# Reading a minibinder interface on a NodB homology domain

The target is a NodB homology domain-containing protein from Actinomycetes, and the binder is a 77-residue minibinder.

Target sequence: MTGSRPPAVRLRHLAAPLFALTVTLAAASPAGASTGHPTPTIVDTARGHGTVVSYTFDDGPNPVDTPRLLAVLRARHVRAVFCVQGDHAREYPALVRRIAAEGHLLCNHSLKHDDLGTWTVDQIRADLLATNAAIRAAVPHAHIPYFRAPFGSWGATPEVAAGLGMQPLGWRLAITDWEPPGTDELVRRLMDGITPGAVVLMHDGGGDRSQTVEAVNRTIPLLRAAGYRFTLPARGH

Starting binder sequence: MAKTLFIQQIGKDSLKVYDEKGKELKISESGIFPNEDNPDEIVVYFVYKDDYVGGYYNLKTKKLISFNPDYDLEAVE

A model of the two together, with the target as the first chain:
């Protein structure tokens, strides 16, 4: 028994604006900000102008490679998009919370990674809603601004995703890191294949992604030396 | 039922956290990040009992919404 009774006065500070993020929220440029409503257009470009690139990762979370990838991204000060499977979000809710907590954006990648390309609108809507519910069971009120169709098999998914508030997210460069071809080859594919404005498709789940993690770690400083800035994918507007 | 924790910003990206009785809790890391998709919102987090606890804080409405189902969060001065 502590004998200390009245923290209640401190606990009653409900109206004060207690958090400040200094300055870096410069009024978003109307052209450079991702402030529009999602559209059924499949986006494959990074936000901003000039030599920008976005890294994106499908099929996670994975208990081995996702934490290692998150550590690399944090150390390198890069924010990315994680297109998570709903069943993996159910299995690893703490990793979904870490993705959100470390400032990354979430993306719906279907419930079980089914090929949605021939599904009806109603079947797609049910799957995407169930996936969002799985993510929000881990992260209540999660922002889920993107959707990416498994296998790039879009079918009717772009319209359904946009209607649910999610931007269909494609890619300009896929490096097929799931083969896997070896870390040096992944580095080569990234350095040779990235062009200004690229959204890059990689994976943090669906198999051993240790090569992807190391390629991300090696290529971030190389791309910065080549004049690239890391941004997030565009949204419609 | 979710427990209420009280969070206080003590630096640019650092926090103190208290329970309902005013006891300061031990946390292993904390951070504050912009929401790159919503300029009116920040992400505030800390690690407590090996889990990520935190939420979305809206700079205009001053509402803090927890993203961990085990905890509700309130900001304090």

NodB homology domains are best known from enzymes that remove acetyl groups from carbohydrates. No laboratory measurements were used here: the structures and the binding effects are all computational predictions.

The target's site mixes two characters. One part is greasy, with Leu11, Leu18 and Phe19 near the start of the chain and Ala100 and Ala101 on a helix. The other is rich in positive charge, with Arg74, Arg97 and Arg98 on helices and Arg47, Arg79 and Arg235 in loops. Glu102 is a lone acid among them, and a loop from Val139 to His143 lines one side.

The binder meets this surface mostly with β-strands and the loops between them. Each variant below is compared with the template, the running best design at that point.

## The Phe19 patch and the Arg74 corner

The first variant pairs Asn68Glu, in a binder loop, with Ala75Thr, on the last strand. It is predicted to grip the target less firmly than the template, which stays unchanged. In the template, Asn68 packs against the target's Arg97 and Ala75 against its Phe19. With both substitutions the model settles on no reliable bound arrangement, so there are no new contacts to read. An acid near Arg97 might look attractive on charge alone, but the pair gives no support for it, and the two effects cannot be separated.

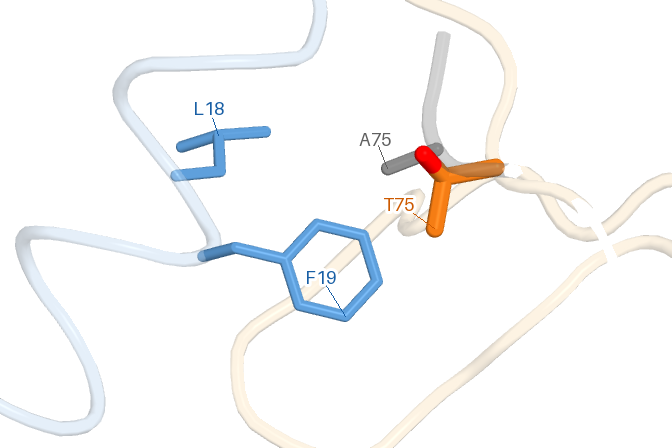
Ala75Thr on the binder, with the old side chain in gray, the new one in orange and the target's Leu18 and Phe19 in blue. Throughout, dashed lines are the polar contacts of just the one model drawn; only those that persist from model to model count as bonds in the text.

Next come Tyr45Leu, on the fourth strand, and Glu74Val, on the last. The predicted score for this pair is worse than the template's, and neither change is kept. Tyr45 hydrogen-bonds to the target's Arg74 and packs on Ala101, while Glu74 has no lasting contact with the target. Leucine could still pack but cannot hydrogen-bond through its side chain, which may be part of the cost. The bound pose is too uncertain to confirm that, and Glu74Val may contribute.

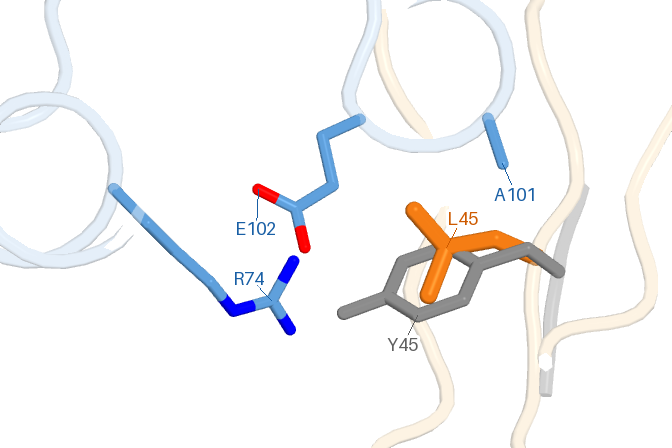
Tyr45Leu on the binder, near the target's Arg74, Ala101 and Glu102.

Lys62Leu, on the sixth strand, is a single substitution. If you make it, predicted binding stays about where it was, and the template keeps its lysine. Lys62 only grazes the target's Ala16, and Leu62 makes no lasting contact at all. A side chain with so little to do at the interface probably has little to lose. Elsewhere, the binder's Gln9 and Glu77 pick up packing on the target's Leu18 and Arg12, with no clear predicted benefit.

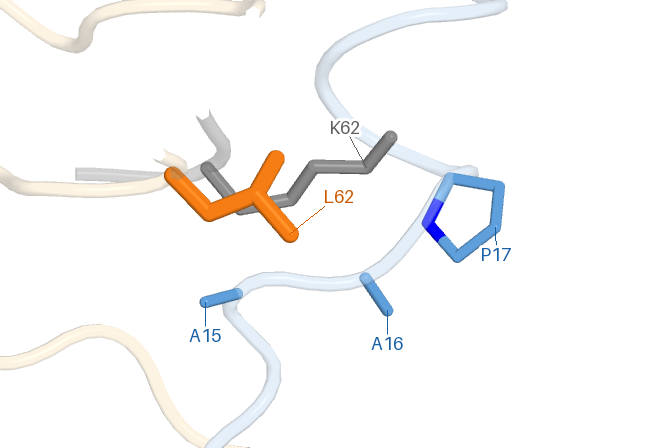
Lys62Leu on the binder, near the target's Ala15, Ala16 and Pro17.

Glu29Leu changes a loop residue. Its predicted effect on binding is detrimental, so Glu29 stays. This glutamate forms a salt bridge with the target's Arg74, although it also sits near the like-charged Glu102. Leucine has no charge to offer the arginine, a likely reason for the loss. The model gives no dependable pose for the variant.

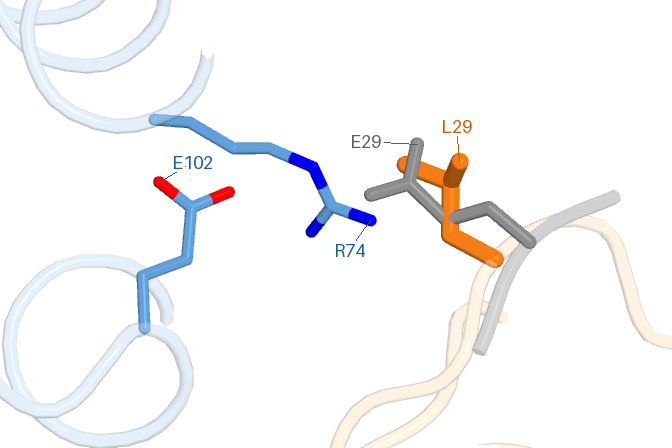
Glu29Leu on the binder, beside the target's Arg74 and Glu102.

Leu15Phe, on the second strand, is combined with Ser66Trp, on the sixth. The pair is predicted to be a wash, and the template is unchanged. Phe15 packs on the target's Phe19 just as Leu15 did, plausibly because both side chains are hydrophobic. At position 66, even a large tryptophan touches Pro140 and His141 no more than lightly, as serine did. A few new contacts form elsewhere, including the binder's Phe33 against Arg74, without a clear change in the prediction.

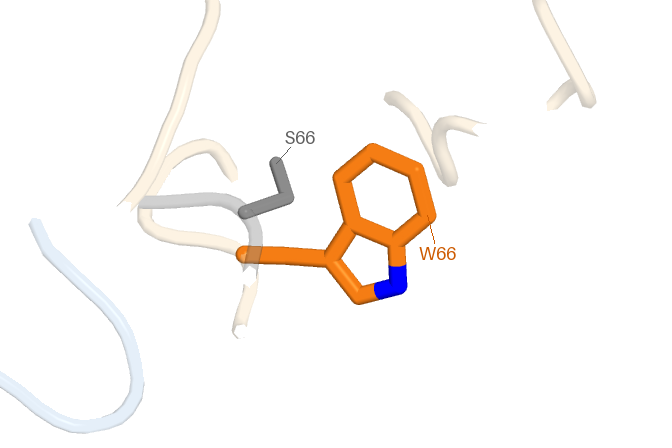
Ser66Trp on the binder, at a position with no target residue close enough to be drawn.

## The fourth strand and the Ala101 helix

Glu41His and Tyr45Ser both fall on the fourth strand. Predicted binding by this double variant surpasses that of the template, and both substitutions are carried forward. Glu41 had hydrogen-bonded to and packed on the target's His143; His41 makes no lasting contact. Tyr45 gives up its hydrogen bond to Arg74, but Ser45 makes one to the backbone of Ala101 and still packs there. A small polar side chain may therefore suit this spot where leucine did not, though the pair leaves the credit shared.

The binder also shifts. Asp37 now hydrogen-bonds to His143, and the backbones of Glu29 and Ser30 hydrogen-bond to Arg74, while Tyr56 loses its packing on His143 and Pro69 its packing on Arg97.

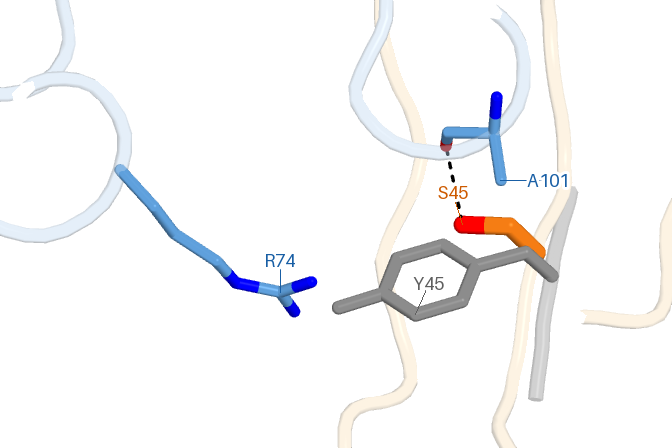
Tyr45Ser on the binder, near the target's Arg74 and Ala101.

On this new template, Phe33Gln, on the third strand, is joined by Ser66Val. The pair is predicted to grip the target far less firmly, and it is dropped. Phe33 packs against the target's Glu102 and Gly103, whereas Ser66 sits at the margin of the interface. Glutamine gives up the aromatic surface of phenylalanine, a plausible source of the loss, but valine was not tested alone. No trustworthy pose emerges.

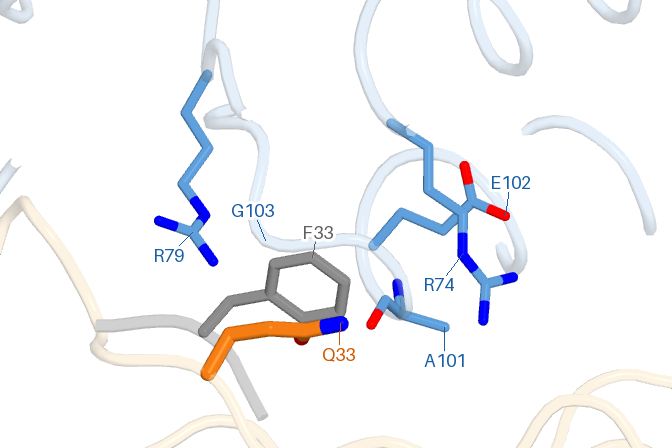
Phe33Gln on the binder, near the target's Arg74, Arg79, Ala101, Glu102 and Gly103.

Ser66Lys tests position 66 by itself. Its predicted score is about equal to the template's, and serine is retained. Lys66 grazes Pro140 but no longer reaches His141. The position seems too peripheral for the added charge to matter much.

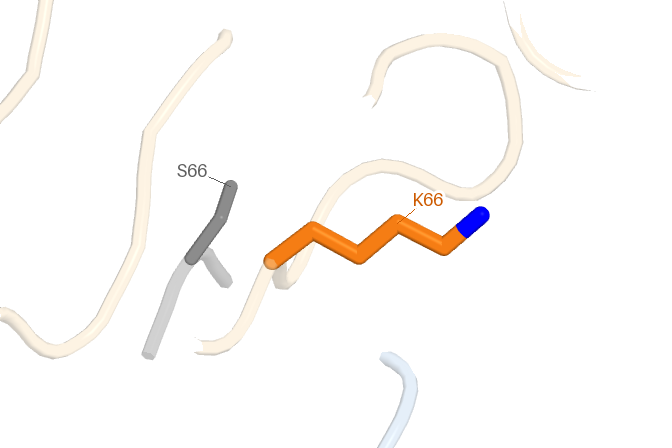
Ser66Lys on the binder, with no target residue close enough to be drawn.

## The third strand, its neighbors and the Val139 loop

The next variant joins Ile32Leu, on the third strand, to Phe67Tyr, in a loop. If you make both, predicted binding goes down, and the template stays as it was. Ile32 packs on the target's Val23, while Leu32 only brushes Phe19. Tyr67 keeps all of Phe67's packing, on Ala100, Ala101 and Val139. The pose shifts, and the binder's Tyr52 loses its packing on Ala101 as Phe33 gains Arg79. These mixed changes do not single out a cause.

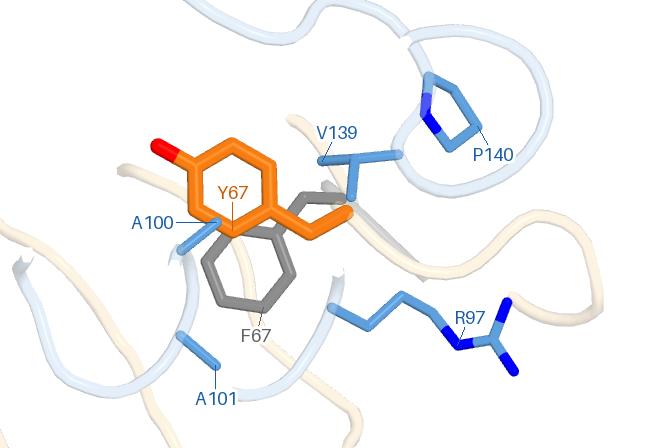
Phe67Tyr on the binder, near the target's Arg97, Ala100, Ala101, Val139 and Pro140.

Ile42Val trims a side chain on the fourth strand. Its predicted effect on binding is neutral, and isoleucine remains. Val42 still packs on the target's Val23 but loses Phe19, as expected of a slightly smaller hydrophobic residue. Phe33 gains packing on Ala101, while Glu29 loses its salt bridge with Arg74.

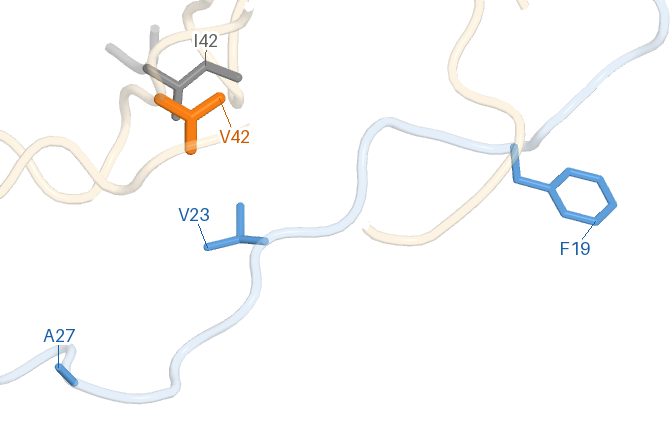
Ile42Val on the binder, near the target's Phe19, Val23 and Ala27.

Ile32Leu returns, this time with Asp37Glu in a loop. The pair is likely a wash in the predictions, and neither change is adopted. Glu37 keeps the salt bridges to the target's Arg47 and Arg235, fitting the fact that both side chains are acids. It loses the hydrogen bond and packing to His143. Leu32 makes no lasting contact, yet the pair holds level.

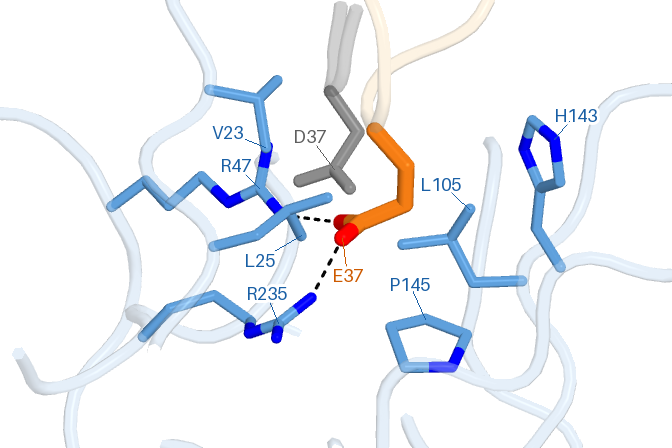
Asp37Glu, with the old binder laid onto the new pose, near the target's Arg47, Leu105, His143, Pro145 and Arg235.

Leu59His and Asn68Asp both change loop residues. Predicted binding by this variant trails the template's by a wide margin, and both are rejected. Leu59 has no lasting contact with the target, while Asn68 packs on Arg97. The model finds no convincing bound pose, so the contacts cannot explain the drop or divide it between the two.

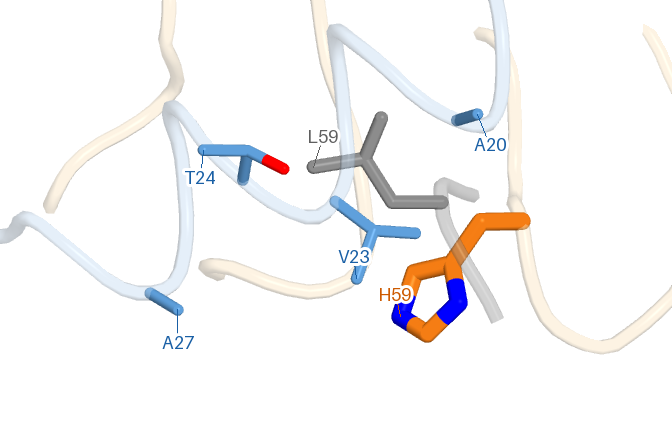
Leu59His on the binder, with the target's Ala20, Val23, Thr24 and Ala27 drawn.

Phe67Asn is tried alone. It is predicted to give a firmer grip than the template, and Asn67 is carried forward. Phe67 packed on Ala100, Ala101 and Val139; Asn67 keeps only Val139. The pose shifts, and Glu29 again loses its salt bridge with Arg74. Fewer contacts with a better prediction is a puzzle that the contact list does not solve.

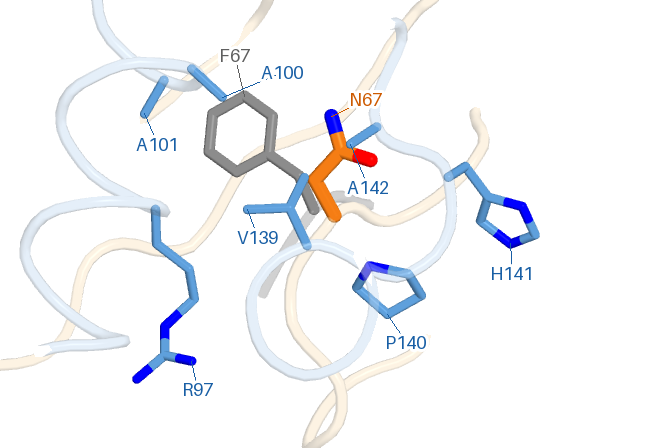
Phe67Asn on the binder, near the target's Ala100, Ala101, Val139, Pro140 and His141.

Asn67Ser then tests the same position. Its predicted score is far worse than the template's, so asparagine stays. Serine is also polar, so polarity alone cannot be what position 67 needs. It is smaller and lacks asparagine's amide group, which may matter, but the model offers no reliable pose to show how.

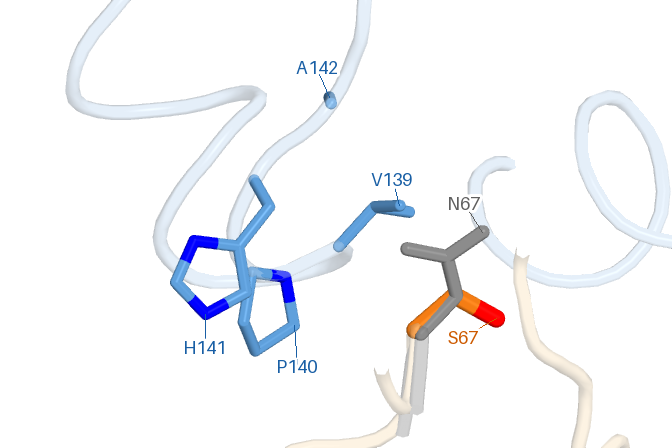
Asn67Ser on the binder, near the target's Val139, Pro140, His141 and Ala142.

## The Arg97 and Arg98 face

Tyr52Gln, on the fifth strand, comes with Val76Leu, in a loop near the end of the chain. If you make both, predicted binding falls sharply, and the template is kept. Tyr52 packs on the target's Arg97 and Arg98 and hydrogen-bonds to Arg98; Val76 only skims Leu11. Glutamine can hydrogen-bond but has no aromatic ring to lay against the arginines, a likely part of the loss. The pairing and the unsettled pose keep that tentative.

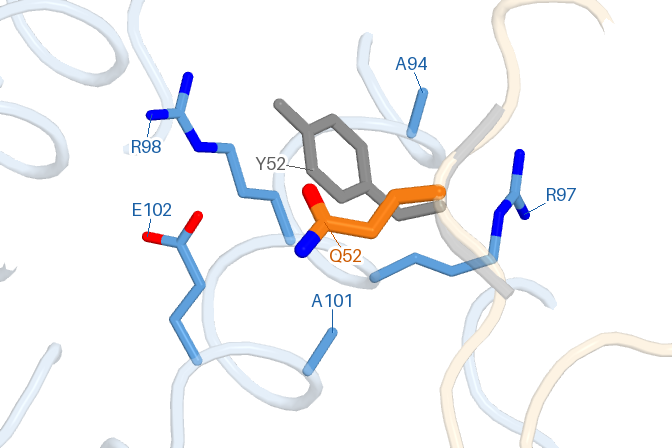
Tyr52Gln, laid onto the earlier design's pose, near the target's Ala94, Arg97, Arg98, Ala101 and Glu102.

Phe33Lys and Pro69Lys put two positive charges on the binder. The predicted effect is strongly detrimental, and both are discarded. Phe33 had packed on Ala101, Glu102 and Gly103, and Pro69 on Pro140. The variant adopts a different pose, in which Lys33 forms a salt bridge with the target's Glu91 and Lys69 just meets Arg68. Added positive charge probably suits an arginine-rich site poorly.

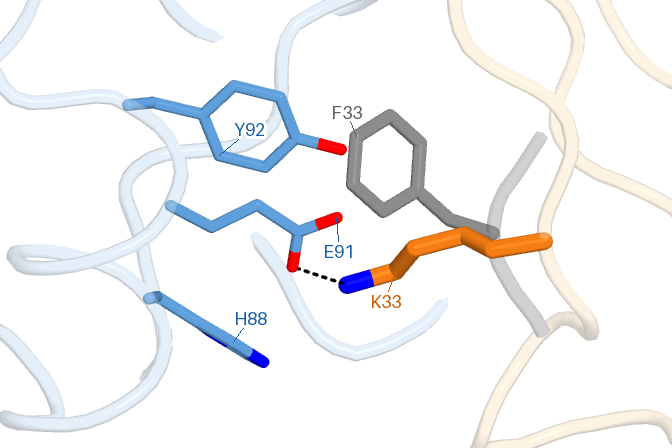
Phe33Lys, with the old binder laid onto the new pose, near the target's His88, Glu91 and Tyr92.

Asn68His is a single loop substitution. It is likely an improvement by the predictions, and His68 joins the template. Both side chains pack on Arg97, and the pose shifts slightly in place. Histidine's larger, aromatic ring may give the arginine a better surface to lie against.

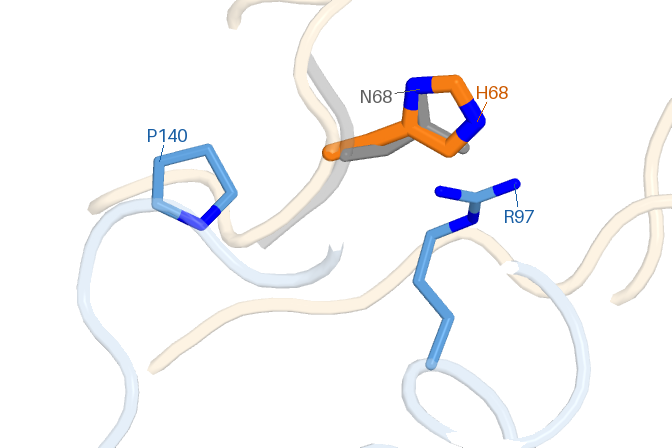
Asn68His on the binder, near the target's Arg97 and Pro140.

Ile7Val, on the first strand, is paired with Val43Ile, on the fourth. Predicted binding by this variant surpasses the template's, and both substitutions are kept. Val7 loses Ile7's packing on Phe19, while Ile43 retains Val43's packing on Ala101. Pro69 regains Arg97, but Ser45 loses its hydrogen bond to Ala101 and Tyr18 its packing on Leu11. Ile43 may fill the space by Ala101 a little better, though the gain belongs to the pair.

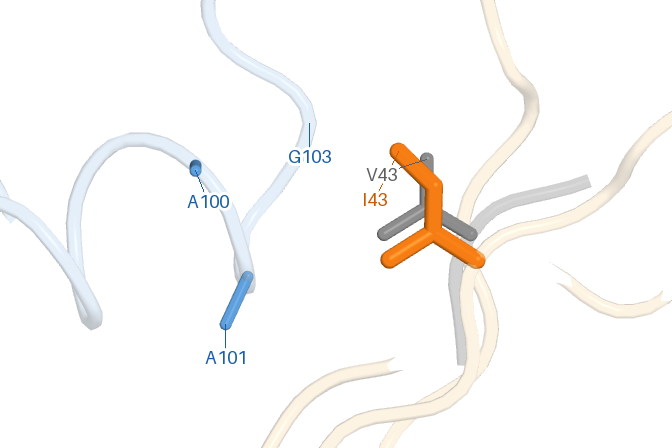
Val43Ile on the binder, near the target's Ala100, Ala101 and Gly103.

## The assembled interface

That last variant is the overall best. It carries Ile7Val, Glu41His, Val43Ile, Tyr45Ser, Phe67Asn and Asn68His, and its predicted binding is far better than the starting design's.

Final binder sequence: MAKTLFVQQIGKDSLKVYDEKGKELKISESGIFPNEDNPDHIIVSFVYKDDYVGGYYNLKTKKLISNHPDYDLEAVE

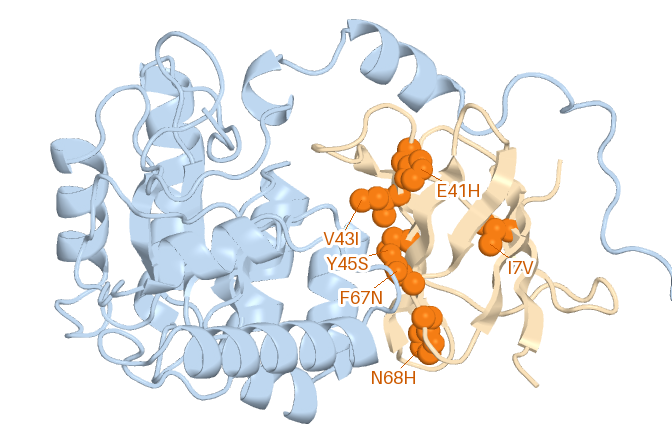
The whole final complex, with the target in pale blue, the binder in pale orange and the side chains that differ from the start as orange spheres.

In this model, Asn67 packs on Val139 and His141 and hydrogen-bonds to the backbone of His141. Asp37 holds its salt bridges to Arg47 and Arg235, and Asp51 has one with Arg97.

## What this target wants from a binder

The predictions favor matching the arginines with acids at selected places. Position 37 wants an acid: aspartate is the safe choice, and glutamate looks tolerable. Position 29 favors glutamate over leucine, although its salt bridge to Arg74 can disappear without a predicted loss. Acids are not a general answer, since both variants with one at position 68 fare worse, each alongside another change. Histidine is the better-supported choice there, facing Arg97.

Aromatic side chains look valuable at positions 33 and 52. Replacing Phe33 with glutamine or lysine, or Tyr52 with glutamine, accompanies large predicted losses, but always with a second substitution. Extra lysines at 33 and 69 together are best avoided.

Near Ala101, the predictions favor a hydrophobic residue at 43 and serine at 45, both on evidence from paired changes. Position 67 is the most exacting: asparagine beats both phenylalanine and serine in single substitutions. Positions 62 and 66 sit at the edge and offer little, so design effort is better spent on the loops and strands that face the arginines, Ala101 and the Val139 loop.